Nanobody replacements at a helical site on alanine-glyoxylate transaminase

A protein surface rich in charged side chains is awkward to bind, because each charge that a binder covers gives up water and needs something in return. This site on alanine-glyoxylate transaminase from Actinomycetota is mostly helical, and it mixes many aspartates and glutamates with a few arginines and hydrophobic residues. The binder is a nanobody of 113 residues. All structures and outcomes here are computational predictions, untested by experiment.

Target sequence: MASTHALANLDYIEENELQHNAQRVGKFLFDGLKELEDRYDVVGEVRGKGLMIGIEMVKDGETKEPHPDGAVQVLEACKEQGLLIGKGGLYGNALRLAPPLIVTEEDAARAIETLDVAFGRVQEGVL

Starting nanobody: EVQLVESGGGVVQPGGSLRLSCVASRINFSERYMAWYRQTPGNQRDWLATILRFGFTFYADSVKGRFTVSRDNAKNTVYLQMNSLRPEDTALYYCRDLRDDYWGQGTLVTVSS

Co-folded model of the target and the binder:
Amino acid sequence: MASTHALANLDYIEENELQHNAQRVGKFLFDGLKELEDRYDVVGEVRGKGLMIGIEMVKDGETKEPHPDGAVQVLEACKEQGLLIGKGGLYGNALRLAPPLIVTEEDAARAIETLDVAFGRVQEGVL
Amino acid sequence: EVQLVESGGGVVQPGGSLRLSCVASRINFSERYMAWYRQTPGNQRDWLATILRFGFTFYADSVKGRFTVSRDNAKNTVYLQMNSLRPEDTALYYCRDLRDDYWGQGTLVTVSS
């Protein structure tokens, strides 16, 4: 039987593992999305801390003109694949990945791939 | 029908090396994210490594620095180079296509004296 002290120690260990896992998964996700930033002009900036990641959609990488329609296209494509992300920002062109939806490296890899496909479709639509 | 076929498993001594291969057919391999997993008896499969279509790679902490994932798009093949093998690396090793969630049948690696 676990004592009250032993139960408190287990809670502490579990909490630290969740925080470490969130940092690891967040880094995995951020690094993958930064690779996509380098490959798609319509991805103006990828920013984040831990699992909280923002993606700025732009019409091109030079002017950084906001692309709110592109953000909507990405949001809908993610929704179709079961990836729920937020949209916001002053111009409605910022996407946000919420931590509760991406908890493993496997989930992060699926999210990166979903966004990869979505960014490609937006980019094909911009001339 | 998509097929993933792992090979290269076998018996090695601790500290040894093996290179696993996974040949994919009937998919556009160059567009796919590929991953390696392993499973020991009575346990869940464990993620080991992922390689993106661009060659960018990610590793589980348990294998970082010892295992290297790579790909050859001309051969529709993903590789897992396993170095400094330990008895706890004994497992059935699988490759996986993440987009359509296809898995191979696995290749057995045994690390023992």

Residues are numbered sequentially along each chain, without an antibody numbering scheme. Each mutant is made from and compared with the reference, meaning the best design so far, which at first is the starting nanobody.

1. Arg96 to His, in CDR3, is predicted to be beneficial. The arginine forms a salt bridge with target Glu106 but also lies near the positive charge of target Arg110. Histidine gives up the bridge and only grazes Arg110, while binder Leu98 gains a contact with target Ala109. A shorter, mostly uncharged side chain probably relieves enough repulsion to outweigh the lost ion pair. This mutant becomes the reference.

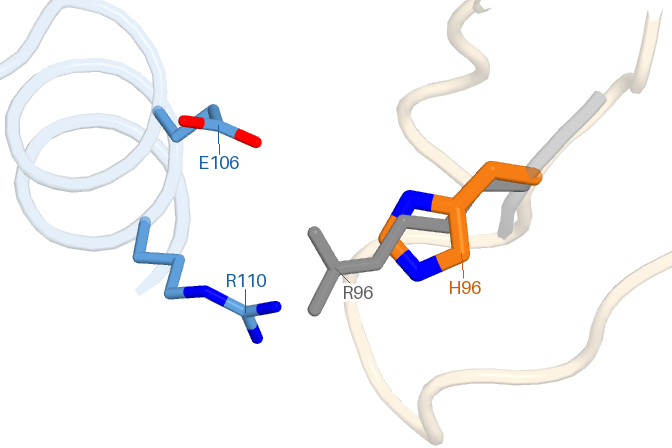
Arg96 to His beside target Glu106 and Arg110, with the old side chain in gray, the new one in orange and target residues in blue. These views use one predicted model apiece and draw its polar contacts as dashes; the discussion ignores those that don't recur across predictions.

2. Phe56 to Met, in CDR2, leaves predicted affinity about the same. Methionine rests against target Asp31 and Glu35, just as the ring does. Neither side chain complements these carboxylates, which suggests that the aromatic ring offers nothing special here. The reference keeps Phe56.

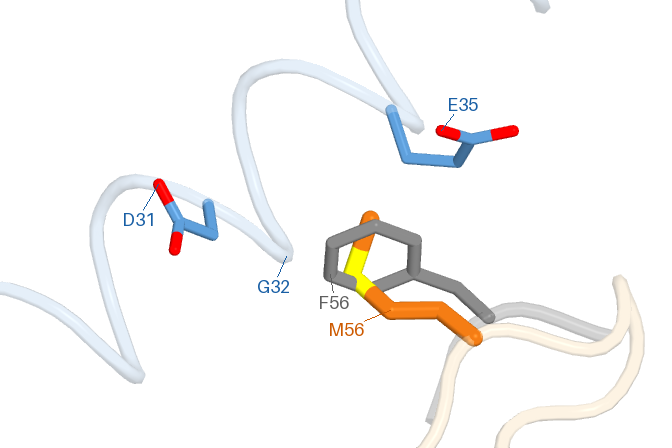
Phe56 to Met, with target Asp31, Gly32 and Glu35.

3. The CDR2 replacement Phe54 to Tyr is predicted to be neutral. The ring keeps its contacts with target Glu35, Leu36 and Arg39, and tyrosine adds a hydrogen bond to the backbone of target Gly32. Binder Arg53, however, now lies close to the like charge of target Arg39. That repulsion, or the cost of taking the hydroxyl out of water, may cancel the new bond. The reference is unchanged.

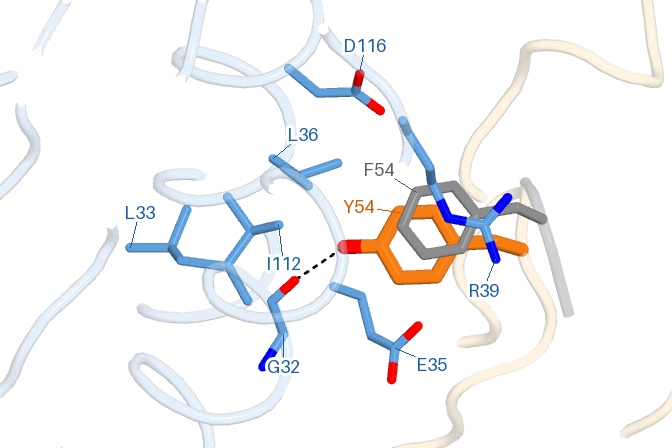
Phe54 to Tyr among target residues including Gly32, Glu35, Leu36 and Arg39.

4. With Arg99 to Tyr in CDR3, predicted affinity is much lower. Tyrosine still lies against target Glu113 but cannot replace the arginine's salt bridge to it. The bridge between binder Asp101 and target Arg110 also disappears, as does the contact of binder Phe56 with target Glu35. Weaker charge pairing along CDR3 is the likely cause, and Arg99 stays.

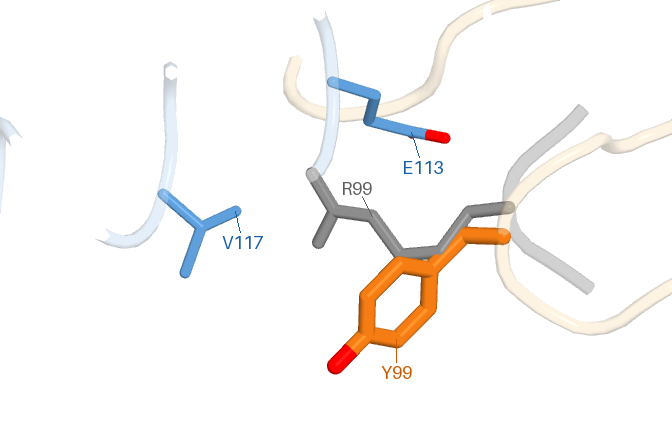
Arg99 to Tyr, with target Glu113 and Val117.

5. Phe56 to Trp is predicted to be deleterious. The larger ring reaches target Gly32 in addition to Asp31 and Glu35. Binder Tyr37 gains a hydrogen bond to target Arg110 and binder Phe58 meets target Ala109, but binder Trp47 loses target Phe28 and binder Arg53 comes near target Arg39. The extra bulk seems to rearrange the interface at a cost that the new contacts do not repay, and the mutant is set aside.

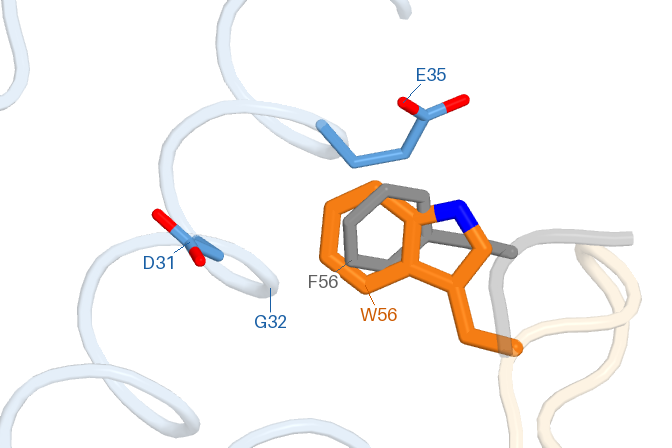
Phe56 to Trp beside target Asp31, Gly32 and Glu35.

6. In CDR1, Arg32 to Tyr lowers predicted affinity. Both side chains make only glancing contact with target Glu113, so the contacts do not explain the result. Loss of a longer-range attraction to the acidic surface is one possibility. Arg32 is retained.

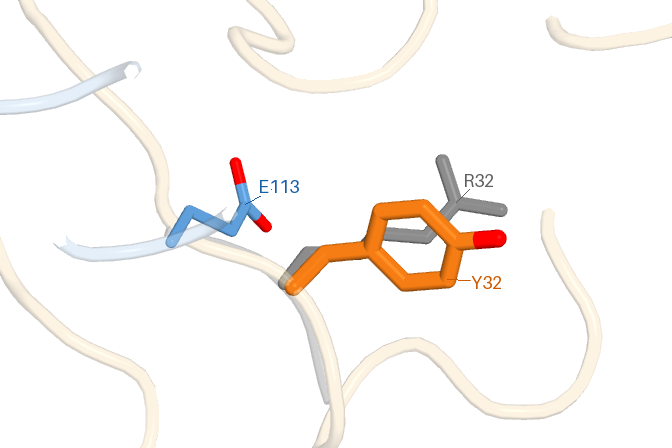
Arg32 to Tyr, with target Glu113.

7. Leu98 to Gly, in CDR3, is predicted to be neutral. The side-chain contact with target Ala109 goes, but the backbone hydrogen bond to target Arg110 survives. The nanobody shifts, so that its Tyr33 leaves target Ile112 and Asp116 for Ala109 and Arg110, and its Leu52 also reaches Ala109. These new contacts may make up for those lost. The reference keeps Leu98.

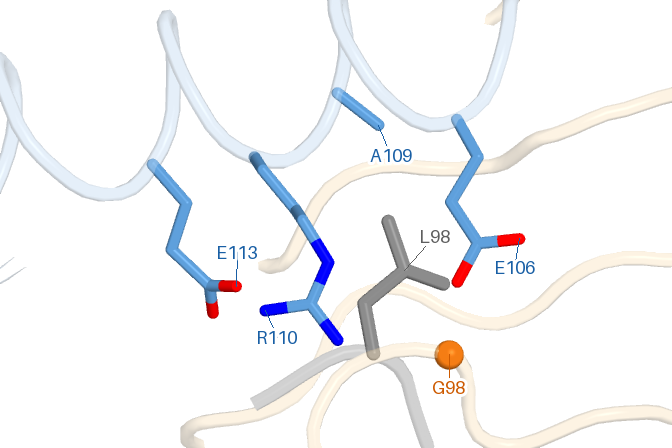
Leu98 to Gly, with target Glu106, Ala109, Arg110 and Glu113.

8. Predicted affinity falls sharply with Tyr33 to Lys in CDR1. In the reference, the tyrosine lies across target Ile112, Glu113 and Asp116 and hydrogen bonds to Asp116. With lysine, the nanobody cannot be placed reliably on the target. A positive charge might seem suited to these acidic neighbors, but a flexible chain apparently cannot stand in for a broad ring with a well-placed hydroxyl. Tyr33 stays.

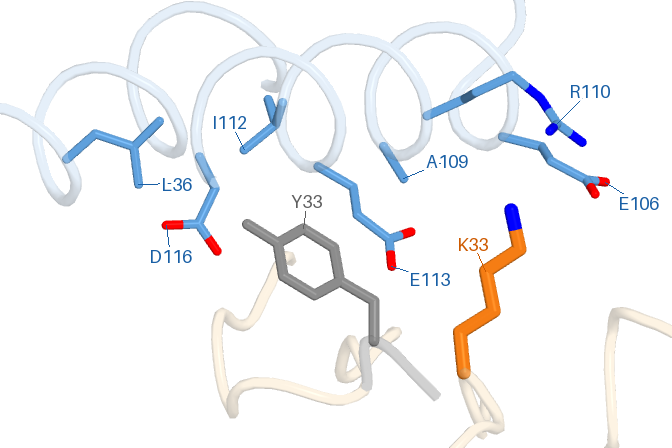
Tyr33 to Lys among target residues including Ile112, Glu113 and Asp116.

9. Phe56 to Lys gives higher predicted affinity. Where phenylalanine touches target Asp31 and Glu35, lysine touches only Glu35. Elsewhere, binder Thr50 gains a contact with target Phe28, and binder Leu98 settles against target Arg110. No salt bridge to the lysine appears, so the benefit may come from general attraction to the acidic patch, from the added packing, or from both. This mutant, carrying His96 and Lys56, becomes the reference.

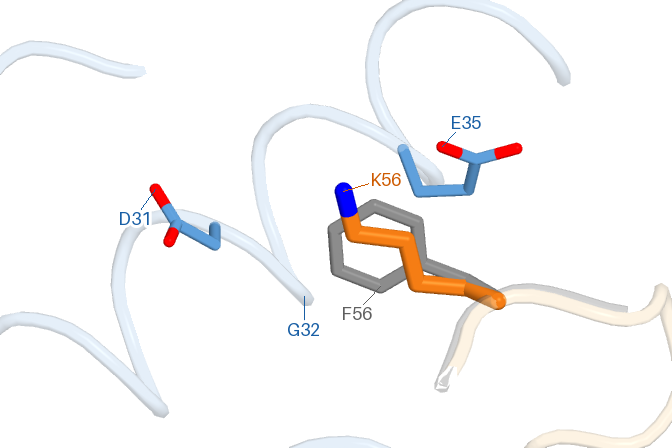
Phe56 to Lys, with target Asp31, Gly32 and Glu35.

10. Phe54 to Ile is predicted to be strongly deleterious. The ring spans target Glu35, Leu36 and Arg39, whereas isoleucine reaches only Glu35. Binder Arg53 now presses against the like-charged target Arg39, and binder Leu98 loses its packing with target Arg110. Since tyrosine is tolerated here, the position seems to need the reach and flat shape of an aromatic ring more than hydrophobicity alone. Phe54 is kept.

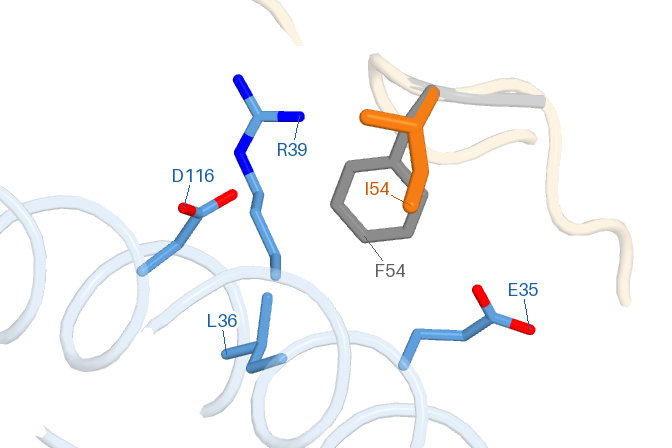
Phe54 to Ile beside target Glu35, Leu36, Arg39 and Asp116.

11. For Arg99 to Glu, predicted affinity is far lower. The arginine lies along target Glu113 and forms a salt bridge with it, while the mutant yields no dependable model of the complex. Reversing the charge would set one carboxylate against another. Together with the tyrosine result, this points to a need for positive charge, and Arg99 remains.

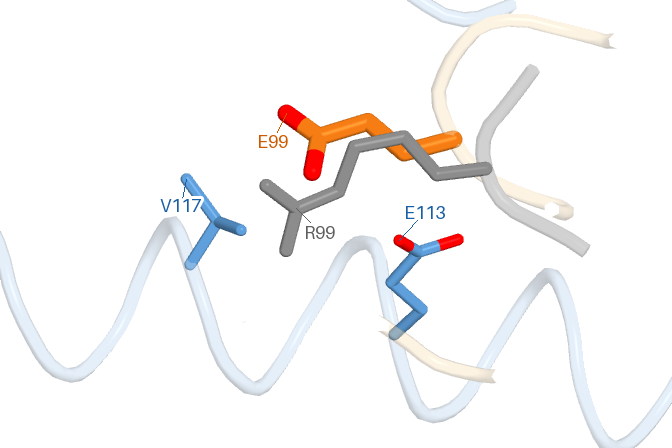
Arg99 to Glu, with target Glu113 and Val117.

12. Arg53 to Ile, in CDR2, is predicted to be highly deleterious. The arginine hydrogen bonds to target Tyr40, in a loop, and forms a salt bridge with target Asp116. An isoleucine side chain can do neither, and the binding mode becomes uncertain. Putting a hydrocarbon beside these polar groups probably compounds the loss. The reference stands.

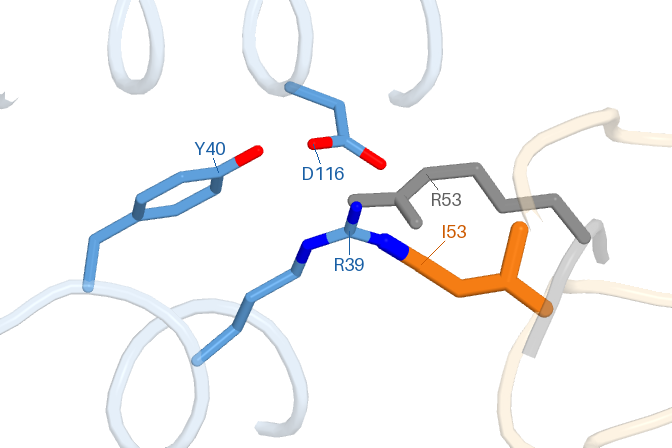
Arg53 to Ile, with target Arg39, Tyr40 and Asp116.

13. Leu98 to Asn brings a large drop in predicted affinity. Leucine sits against target Ala109 and Arg110, with a backbone hydrogen bond to the latter, and no trustworthy placement emerges for the mutant. Glycine is tolerated in an earlier reference, so lost packing may not be the whole reason. Burying a polar amide without partners could cost more than having no side chain at all. Leu98 is retained.

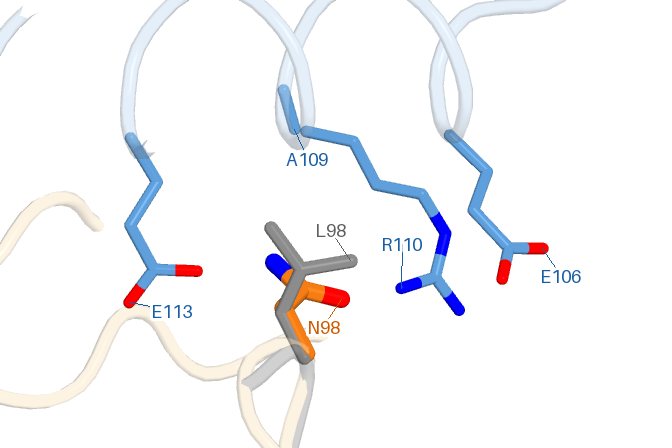
Leu98 to Asn, with the mutant laid onto the reference pose beside target Glu106, Ala109, Arg110 and Glu113.

14. Leu52 to Phe, in CDR2, is predicted to be neutral. Leucine only brushes target Gly32 and Ile112, while phenylalanine makes fuller contact with both and with target Phe28. In exchange, binder Thr50 loses its own contact with Phe28. The larger ring appears to redistribute packing without a net gain, so it is not carried forward.

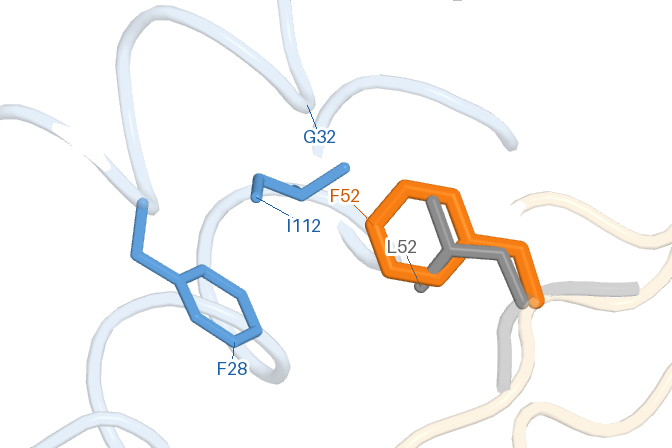
Leu52 to Phe, with target Phe28, Gly32 and Ile112.

15. With Tyr33 to Glu, predicted affinity is much lower. The replacement removes the ring that covers target Ile112 and the hydroxyl that bonds to target Asp116, and the mutant has no well-defined bound position. Its carboxylate would also sit near target Glu113 and Asp116, probably adding repulsion to the loss of the ring. The reference is unchanged.

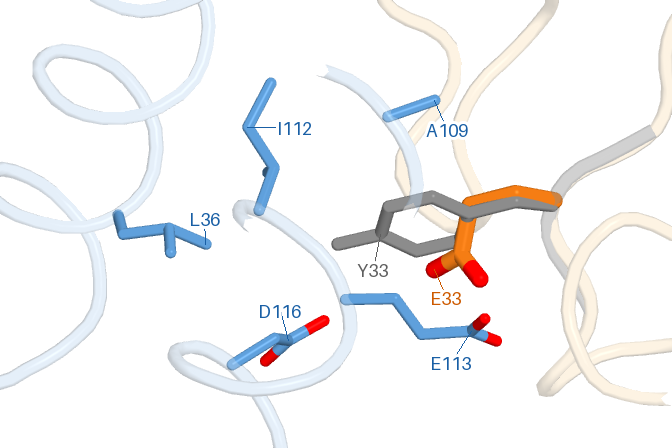
Tyr33 to Glu, with the mutant laid onto the reference pose near target Ile112, Glu113 and Asp116.

16. Tyr33 to Pro is predicted to be severely deleterious. Of the tyrosine's partners, proline keeps only target Glu113, and the nanobody moves. New contacts form, including a salt bridge from binder Lys56 to target Glu35, but binder Thr50 leaves target Phe28 and binder Leu98 loses its backbone hydrogen bond to target Arg110. Proline may also distort CDR1, although the loss it shares with lysine and glutamate is the phenol ring. Tyr33 stays.

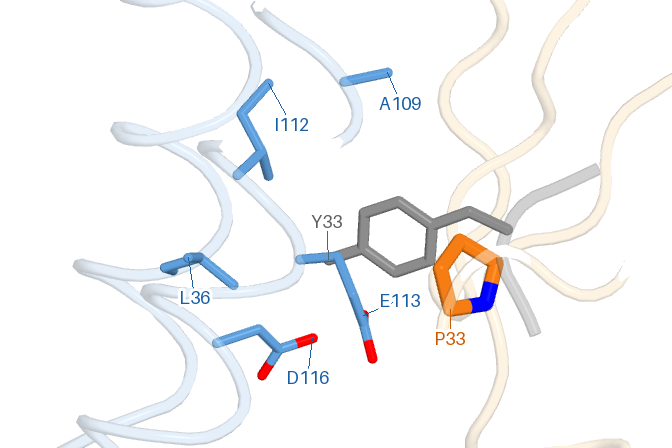
Tyr33 to Pro, with target Leu36, Ala109, Ile112, Glu113 and Asp116.

17. Leu98 to Arg lowers predicted affinity greatly. Arginine gains a salt bridge with target Glu113, but it lies against the like-charged target Arg110, and both the backbone hydrogen bond and the contact with target Ala109 are gone. The nanobody shifts and, despite some new packing, its Trp47 and Thr50 leave target Phe28 and its Phe58 leaves target Asp31. As with asparagine, a polar side chain seems ill suited to this spot. Leu98 is kept.

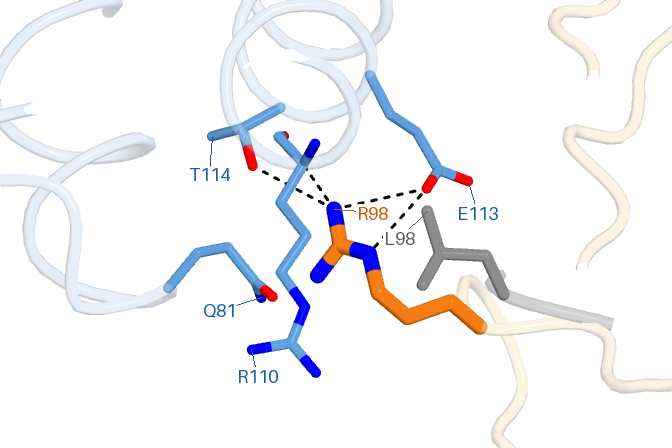
Leu98 to Arg, with the reference binder laid onto the new pose beside target Gln81, Arg110, Glu113 and Thr114.

18. His96 to Arg, which restores the starting residue, is predicted to be strongly deleterious. Histidine makes only marginal contact with target Glu106 and Arg110, yet with arginine the complex can no longer be modelled with confidence. This agrees with the first mutant and suggests that histidine helps mainly by keeping a long, positive side chain away from target Arg110. His96 remains.

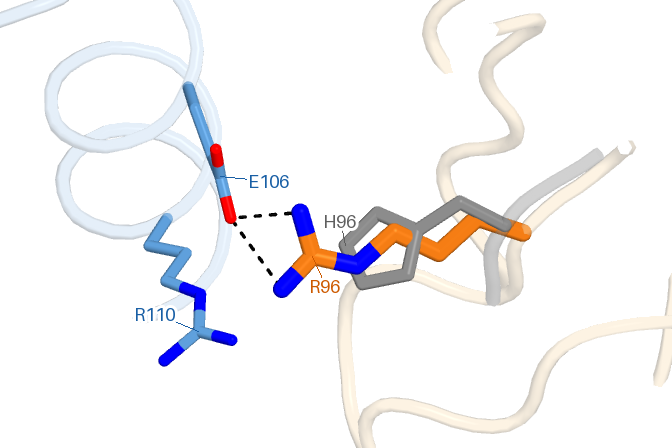
His96 to Arg, with target Glu106 and Arg110.

19. Predicted affinity is lower for Arg53 to Thr. Threonine scarcely reaches target Asp116, so the salt bridge and the hydrogen bond to target Tyr40 are lost, and binder Thr50 also parts from target Phe28. The penalty is milder than with isoleucine, perhaps because a small polar side chain is easier to accommodate among polar neighbors. The reference keeps Arg53.

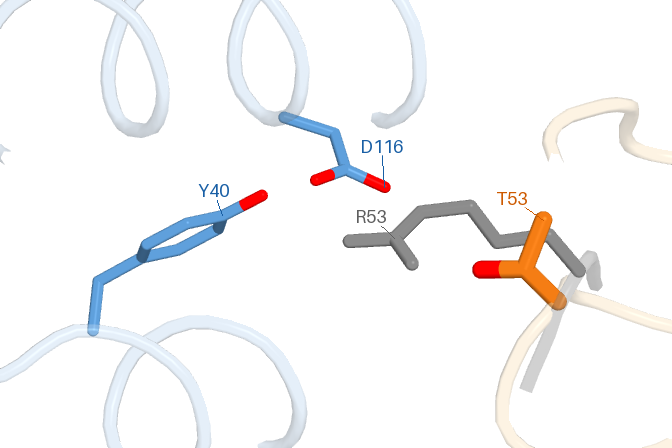
Arg53 to Thr, with target Tyr40 and Asp116.

The best design overall is mutant 9, which combines Arg96 to His with Phe56 to Lys. Its predicted affinity is much higher than that of the starting nanobody, and its interface is modelled with confidence.

Final nanobody: EVQLVESGGGVVQPGGSLRLSCVASRINFSERYMAWYRQTPGNQRDWLATILRFGKTFYADSVKGRFTVSRDNAKNTVYLQMNSLRPEDTALYYCHDLRDDYWGQGTLVTVSS

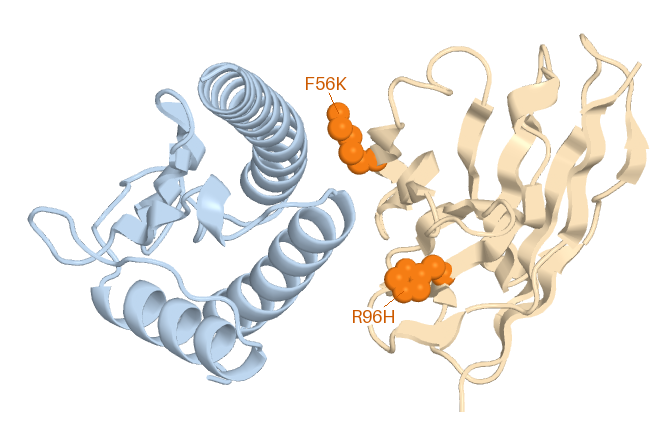
The whole final complex, with the target in pale blue, the binder in pale orange and the replaced side chains, Lys56 and His96, as orange spheres.

The predictions favor a binder that answers this target's charges locally. Binder Arg53 pairs with target Asp116 and bonds to Tyr40, and binder Arg99 pairs with target Glu113, so both positions appear to need a long, positive side chain. Lysine is preferred to the hydrophobic residues tried at binder position 56, beside target Glu35, and arginine to tyrosine at position 32. Near target Arg110 the preference changes: binder Asp101 supplies a salt bridge, position 96 does better with histidine than arginine, and position 98 takes leucine or glycine, either of which preserves the backbone hydrogen bond.

The predictions also favor aromatic rings at particular places: tyrosine at binder position 33, over target Ile112 and bonded to Asp116, and phenylalanine or tyrosine at position 54, across target Glu35, Leu36 and Arg39. Binder Trp47, Thr50 and Phe58 gather around target Phe28, and binder Tyr37 bonds to target Glu106, though no mutant tests these positions. The binder changes to avoid are loss of the ring at 33 or 54, loss of the arginine at 53 or 99, arginine at 96, a polar or charged side chain at 98, and tryptophan at 56. An added contact does not by itself raise predicted affinity here, probably because it often comes at the expense of another.